The starting design was a 112-residue nanobody modelled against a largely helical surface of a DNA-packaging protein from Bacillota.

Target: MALIDDVKLALRISHTAIDSDIQDVIDACLMDLKSSGIVIPDEKKEEYALVKQAVKTYCKANLGLENTESEKYQRSYDLLKQHMSLIAEFRGDSVV

Starting nanobody: EVQLVESGGGLVQAGGSLRLSCVASGITVGDAFMAWYRQPPGNERDWVATILPKGTLYADSVKGRFTVSRDNAKNTLYLQMNSLEPEDTATYYCWDLNNNIWGQGTLVTVSS

A model of the two together, with the target as the first chain:
């Protein structure tokens, strides 16, 4: 299932009217993770579930659909990002 | 309201085992992203394990000795700690990542 499908499910969006806006925010989230030193694992890996959760949370904070909850979701995203940075699978270890 | 309650801590001899419990309310453990952390006396909290919907990630220092499991019927997360060493002495916390809720912690003391 593509990330946009996971995001739309989490936001309870069943139409395609804002798919371009959603994808732009997804891309911004992935860039923010990478710029923070997080290596995005292959989507088939079990730890990719944390990437999906981070993206969903980032979208809730940044799509403008939940203005009163935006700060809560941003803080949750920041904590998830902080947590992911502690996990070896996200730090880009080159050793087998 | 989300609440997490750890239990099962205590004094154990080196080489021994303990099982910690984290009983959750307000969330479903089977669907949650959760973690175990520990805080050794006088030190910062250290990551121990992250619980994913399909699997678990462990810190290198505990791999092979610690195992996380769930009991969905009791809405409880477990940490099985084997081959305990004095360096494992800490207060152990469970954490709900999405809601940023911590339990109160349970103290594990490993004597030599």
């Amino acid at each position: 299932m593509a990330l946009i499908d996971d995001v739309k499910l989490a936001l309870r969006i069943s139409h395609t009217a804002i798919d371009s806006d959603i994808q732009d925010v997804i891309d911004a989230c992935l860039m923010d993770l990478k710029s923070s030193g997080i290596v995005i694992p292959d989507e088939k890996k079990e730890e990719y579930a944390l990437v999906k959760q981070a993206v969903k949370t980032y979208c809730k904070a940044n799509l403008g659909l939940e203005n009163t909850e935006s700060e809560k979701y941003q803080r949750s995203y920041d904590l998830l990002k902080q947590h992911m940075s502690l996990i070896a699978e996200f730090r880009g270890d080159s050793v087998v | 309201e989300v609440q997490l309650v750890e239990s099962g801590g205590g004094l154990v001899q080196a080489g021994g085992s303990l099982r910690l419990s984290c009983v959750a309310s307000g969330i479903t453990v089977g669907d949650a992203f959760m973690a175990w952390y520990r805080q050794p006396p006088g030190n910062e909290r250290d990551w121990v394990a992250t619980i994913l919907p399909k699997g678990t990630l462990y810190a290198d220092s505990v791999k092979g000795r610690f195992t996380v499991s769930r009991d969905n019927a009791k809405n409880t997360l477990y940490l099985q700690m084997n081959s305990l060493e004095p360096e494992d002495t800490a207060t152990y916390y469970c954490w709900d990542l999405n809601n940023n809720i911590w339990g109160q912690g349970t103290l594990v003391t490993v004597s030599s």

All structures and binding outcomes were computed, not measured. Numbering runs sequentially along each chain, without an antibody scheme.

The nanobody's three binding loops, CDR1 to CDR3, all met the target. CDR1 lay against target Ala49, Leu50 and Gln53, CDR2 stretched from Glu46 to Ile87, and CDR3 covered Leu79 and Leu80. Loop and framework side chains converged on target His83. Each candidate was compared with the best design so far, the incumbent.

The first candidate changed threonine 50 to asparagine in CDR2. Thr50 both hydrogen-bonded to and rested against target His83. Applied to this binder, the mutation was predicted to be detrimental. Asn50 kept the bond but lost the packing, suggesting that threonine's shape mattered alongside its polarity.

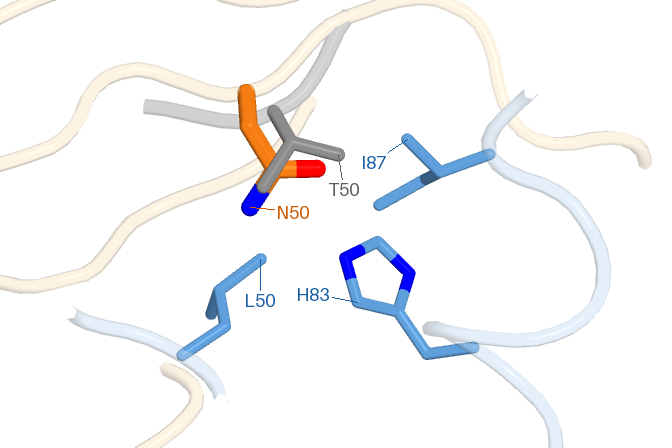
Threonine 50 (gray) to asparagine (orange), with target Leu50, His83 and Ile87 (blue). The close-ups each come from a single predicted structure, whose polar contacts are dashed; some don't hold up in repeat predictions, and the text doesn't count them.

The next combined phenylalanine 33 to tyrosine in CDR1 with leucine 52 to valine in CDR2. Phe33 touched target Ala49, Leu50 and Gln53, while Leu52 touched target Glu46, Glu47 and Leu50. Following these mutations, the target was expected to be bound less well. The complex could not be modelled reliably, and neither mutation could be blamed alone.

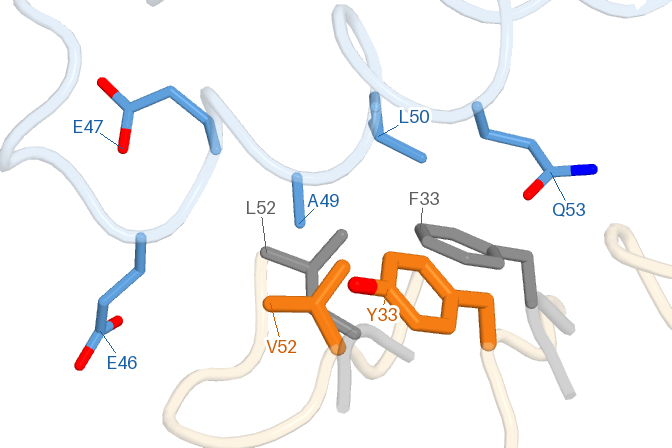
Phenylalanine 33 to tyrosine and leucine 52 to valine, with target Glu47, Leu50 and Gln53.

Glycine 30 to lysine altered a CDR1 position with no consistent target contact. Put simply, the binder was predicted to stick about as before. Lys30 found no steady partner either, which probably explained the tolerance.

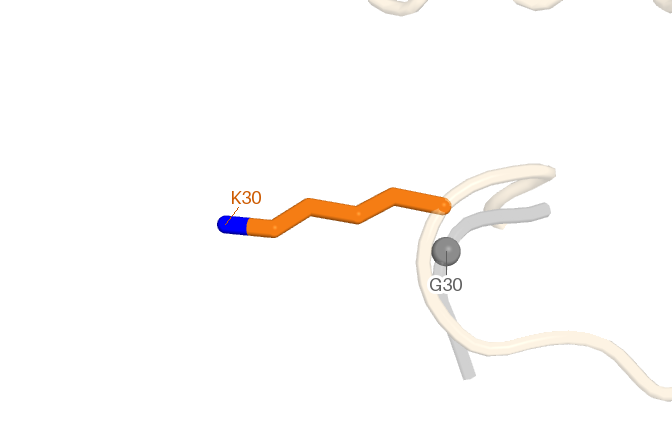
Glycine 30 to lysine, with no target residue near enough to draw.

Threonine 50 to asparagine was then paired with glycine 55 to lysine in CDR2. Thr50 bonded to target His83, and Gly55 grazed target Glu46. Under these mutations, the modelled interface became far weaker. No dependable pose emerged. Since Asn50 alone had cost less, Lys55 probably added harm, perhaps because the loop needed glycine's small size or flexibility.

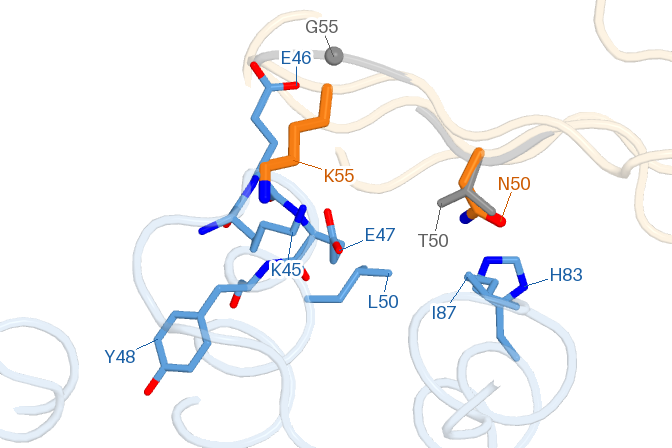
Threonine 50 to asparagine and glycine 55 to lysine, overlaid on the earlier pose, with target Glu46 and His83.

Tryptophan 95 to leucine shrank a CDR3 side chain lying against target Leu79 and His83. The computed outcome for binding was essentially no change, so Trp95 stayed. Leu95 made no lasting contact, implying that the large ring's packing contributed little.

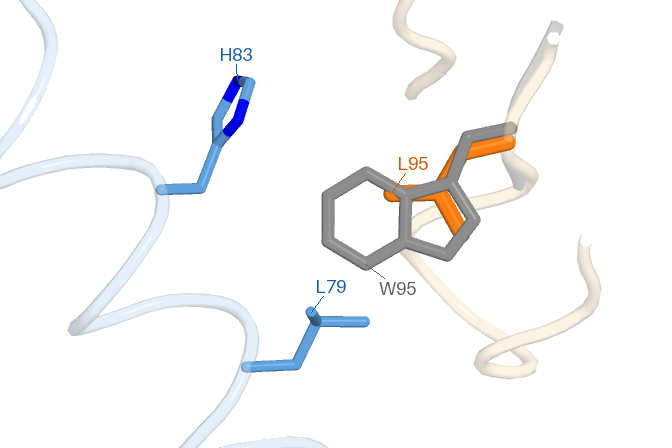
Tryptophan 95 to leucine, with target Leu79 and His83.

Leucine 97 to serine replaced a CDR3 residue nestled against target Leu80 and His83. This mutation was predicted to harm binding. Ser97 only brushed target Ser76 and Leu80, and binder Thr50 lost its packing against His83. A small polar group apparently could not fill the space leucine had occupied.

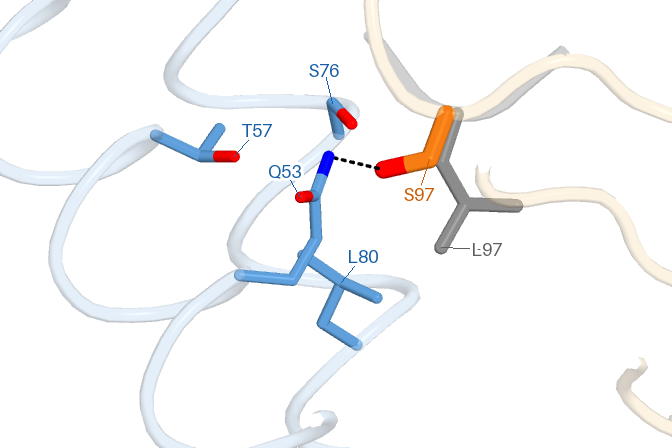
Leucine 97 to serine, with the old binder overlaid on the new pose, near target Ser76 and Leu80.

Another candidate joined phenylalanine 33 to tyrosine with lysine 54 to methionine in CDR2. Phe33 met target Ala49, Leu50 and Gln53, and Lys54 lay against target Glu46. Following both mutations, predicted binding was worse. Tyr33 kept the same neighbours, whereas Met54 scarcely reached Glu46. Either the added hydroxyl or the loss of positive charge beside a glutamate could have been responsible.

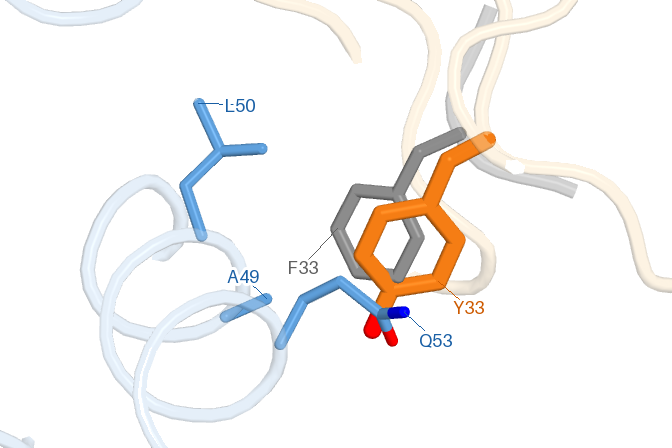
Phenylalanine 33 to tyrosine, with target Ala49, Leu50 and Gln53.

Asparagine 98 to leucine changed a CDR3 residue that touched and hydrogen-bonded to target Gln53. In short, the binder was expected to stick more tightly, and this candidate became the incumbent. Leu98 gave up the bond but lay against target Gln53 and Leu80. Nonpolar contact may have outweighed the hydrogen bond in this setting.

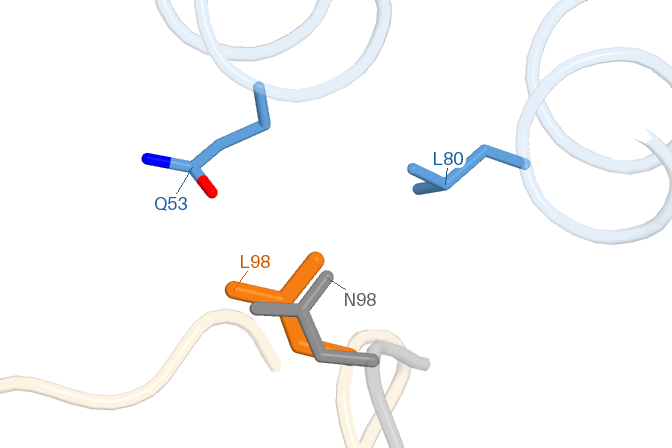
Asparagine 98 to leucine, with target Gln53 and Leu80.

Leucine 97 to isoleucine came next. In the new incumbent, Leu97 leaned on target His83. Under this mutation, the modelled interface became neither clearly stronger nor weaker, and leucine was retained. Ile97 contacted target Leu80 and His83, suggesting that a similarly sized aliphatic group served equally well.

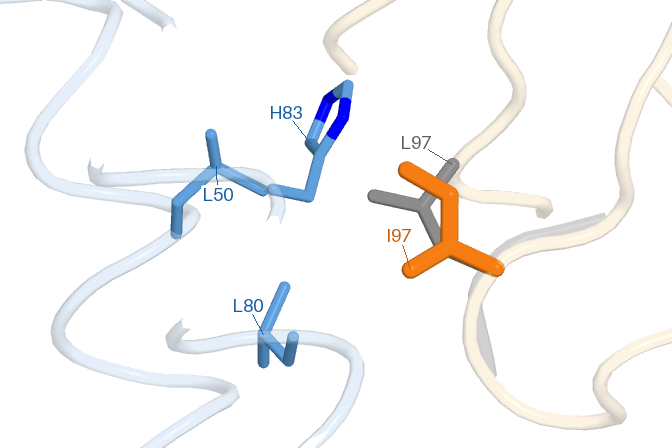
Leucine 97 to isoleucine, with target Leu50, Leu80 and His83.

Leucine 57 to isoleucine made the same exchange in CDR2, where Leu57 touched target Ile87 and Glu89. The predicted outcome for binding was a loss. Ile57 kept only Ile87, and binder Leu52 parted from target Glu47. Branching nearer the backbone may have reduced the side chain's useful reach.

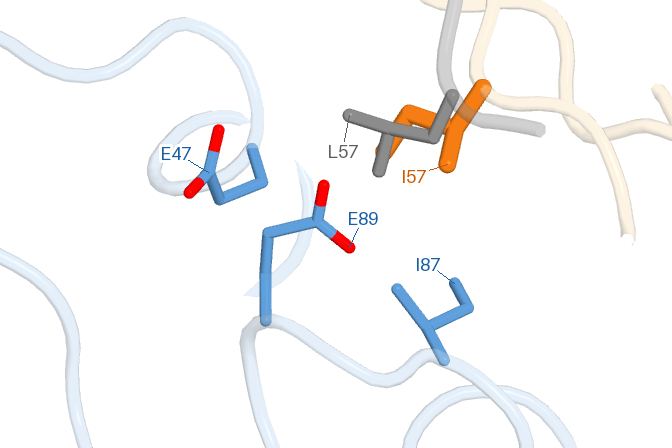
Leucine 57 to isoleucine, with target Glu47, Ile87 and Glu89.

Alanine 35 to histidine in CDR1 accompanied leucine 52 to methionine. Ala35 just reached target His83, while Leu52 rested on target Glu46, Glu47 and Leu50. Applied together, the mutations were predicted to be highly detrimental. No trustworthy pose remained to explain why. Crowding near His83 was plausible, but neither mutation was tested alone.

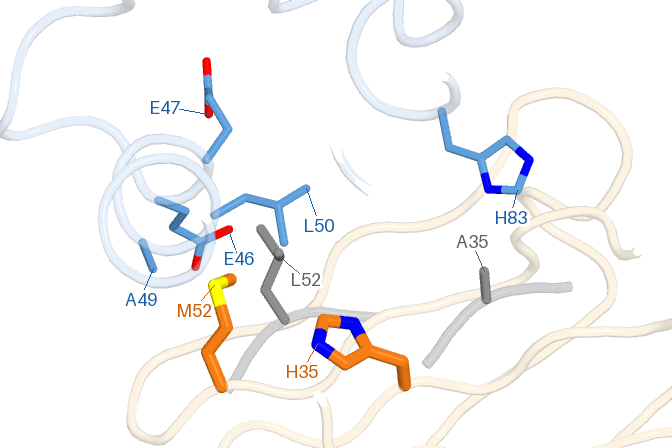
Alanine 35 to histidine and leucine 52 to methionine, with target Glu46, Glu47, Leu50 and His83.

Leucine 52 to lysine put a charge on the side chain contacting target Glu46, Glu47 and Leu50. Following this mutation, the target was expected to be bound far less well. The binder could not be placed with confidence. Despite the nearby acids, this site probably needed nonpolar packing against Leu50 and the glutamates' carbon stems.

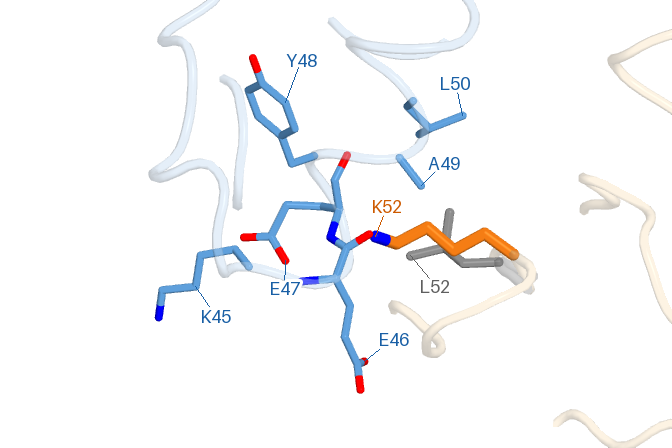
Leucine 52 to lysine, overlaid on the earlier pose, with target Glu46, Glu47 and Leu50.

Lysine 54 to tyrosine was tried with leucine 97 to histidine. In the incumbent, Lys54 skimmed target Glu46 and Leu97 met target His83. Put simply, the binder was predicted to stick much less tightly. Either ring might have fitted poorly, but without a reliable pose the cause stayed unresolved.

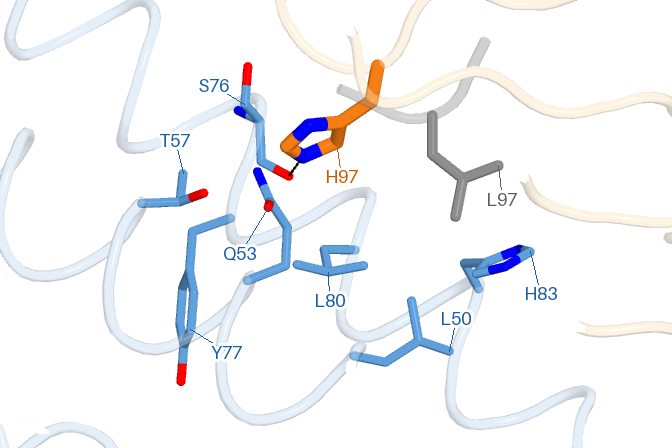
Leucine 97 to histidine, with target Leu50, Gln53, Leu80 and His83.

Leucine 57 to tyrosine enlarged the residue touching target Ile87 and Glu89. Under this mutation, the computed interface became stronger, and Tyr57 joined Leu98 in the incumbent. Tyrosine kept both contacts, packed against target Glu47, and hydrogen-bonded to that residue's side chain and backbone. Elsewhere, binder Trp47 gained contact with target His83, while binder Leu52 lost target Glu46. The long, hydroxyl-tipped ring probably helped by bridging two parts of the site.

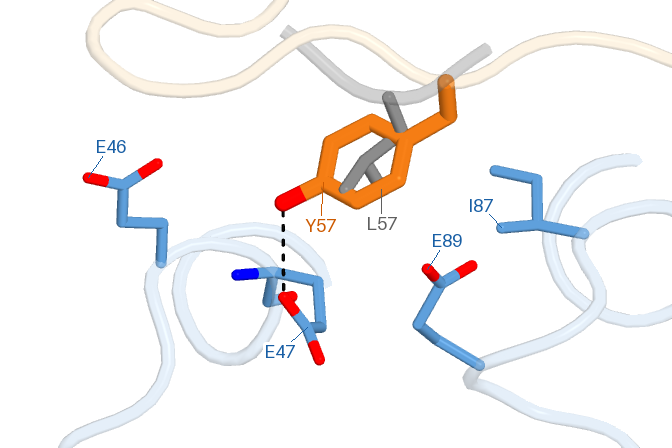
Leucine 57 to tyrosine, with target Glu46, Glu47, Ile87 and Glu89.

Phenylalanine 33 to leucine was combined with leucine 98 to asparagine, a reversion. Phe33 covered target Ala49, Leu50 and Gln53, and Leu98 touched target Gln53 and Leu80. The predicted outcome for binding was an improvement, and both mutations were carried forward. Leu33 kept the ring's partners, while Asn98 bonded to Gln53 through both its own backbone and its side chain. Binder Asn100 gained contact with target Ser76, and binder Tyr37 lost target Leu86. The smaller Leu33 may have let Asn98 settle more favorably than before, but Tyr57 was also now present, and neither mutation could take sole credit.

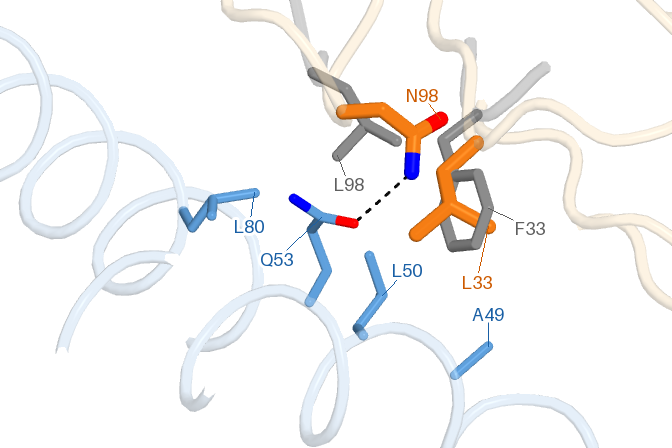
Phenylalanine 33 to leucine and leucine 98 to asparagine, with target Ala49, Leu50, Gln53 and Leu80.

Tyrosine 57 to glycine removed the side chain spanning target Glu47, Ile87 and Glu89. Applied to the incumbent, it was predicted to be severely detrimental to binding. Gly57 held no stable contact, supporting the inference that tyrosine's packing and hydrogen bonds mattered.

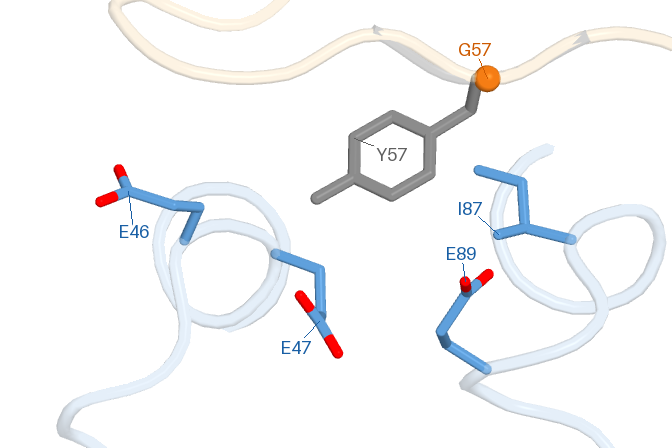
Tyrosine 57 to glycine, with target Glu47, Ile87 and Glu89.

The best design overall differed from the start only by phenylalanine 33 to leucine and leucine 57 to tyrosine. Its interface was confidently modelled, and its predicted binding was far better than the starting design's.

Final nanobody: EVQLVESGGGLVQAGGSLRLSCVASGITVGDALMAWYRQPPGNERDWVATILPKGTYYADSVKGRFTVSRDNAKNTLYLQMNSLEPEDTATYYCWDLNNNIWGQGTLVTVSS

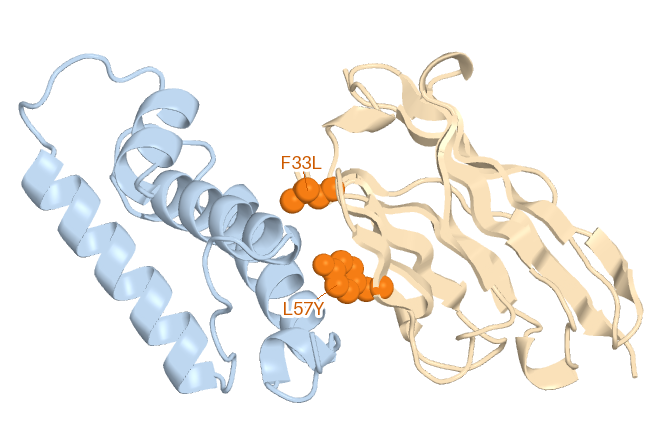
The final complex, with the target pale blue, the binder pale orange, and binder Leu33 and Tyr57 as orange spheres.

For this target, the predictions favored a binder that surrounded target His83 with hydrogen bonds from Tyr37 and Thr50 and packing from Trp47 and a leucine or isoleucine at 97, although the two framework residues, Tyr37 and Trp47, were never varied. They favored tyrosine at 57, bridging target Glu47 and Ile87, and leucines at 33 and 52 over target Leu50. Beside target Gln53, the choice at binder position 98 depended on context, with asparagine accompanying Leu33 in the best design. Binder positions 30 and 95 tolerated the substitutions tried. The changes to avoid were asparagine at 50, lysine at 52, isoleucine or glycine at 57, serine at 97, and probably lysine at 55.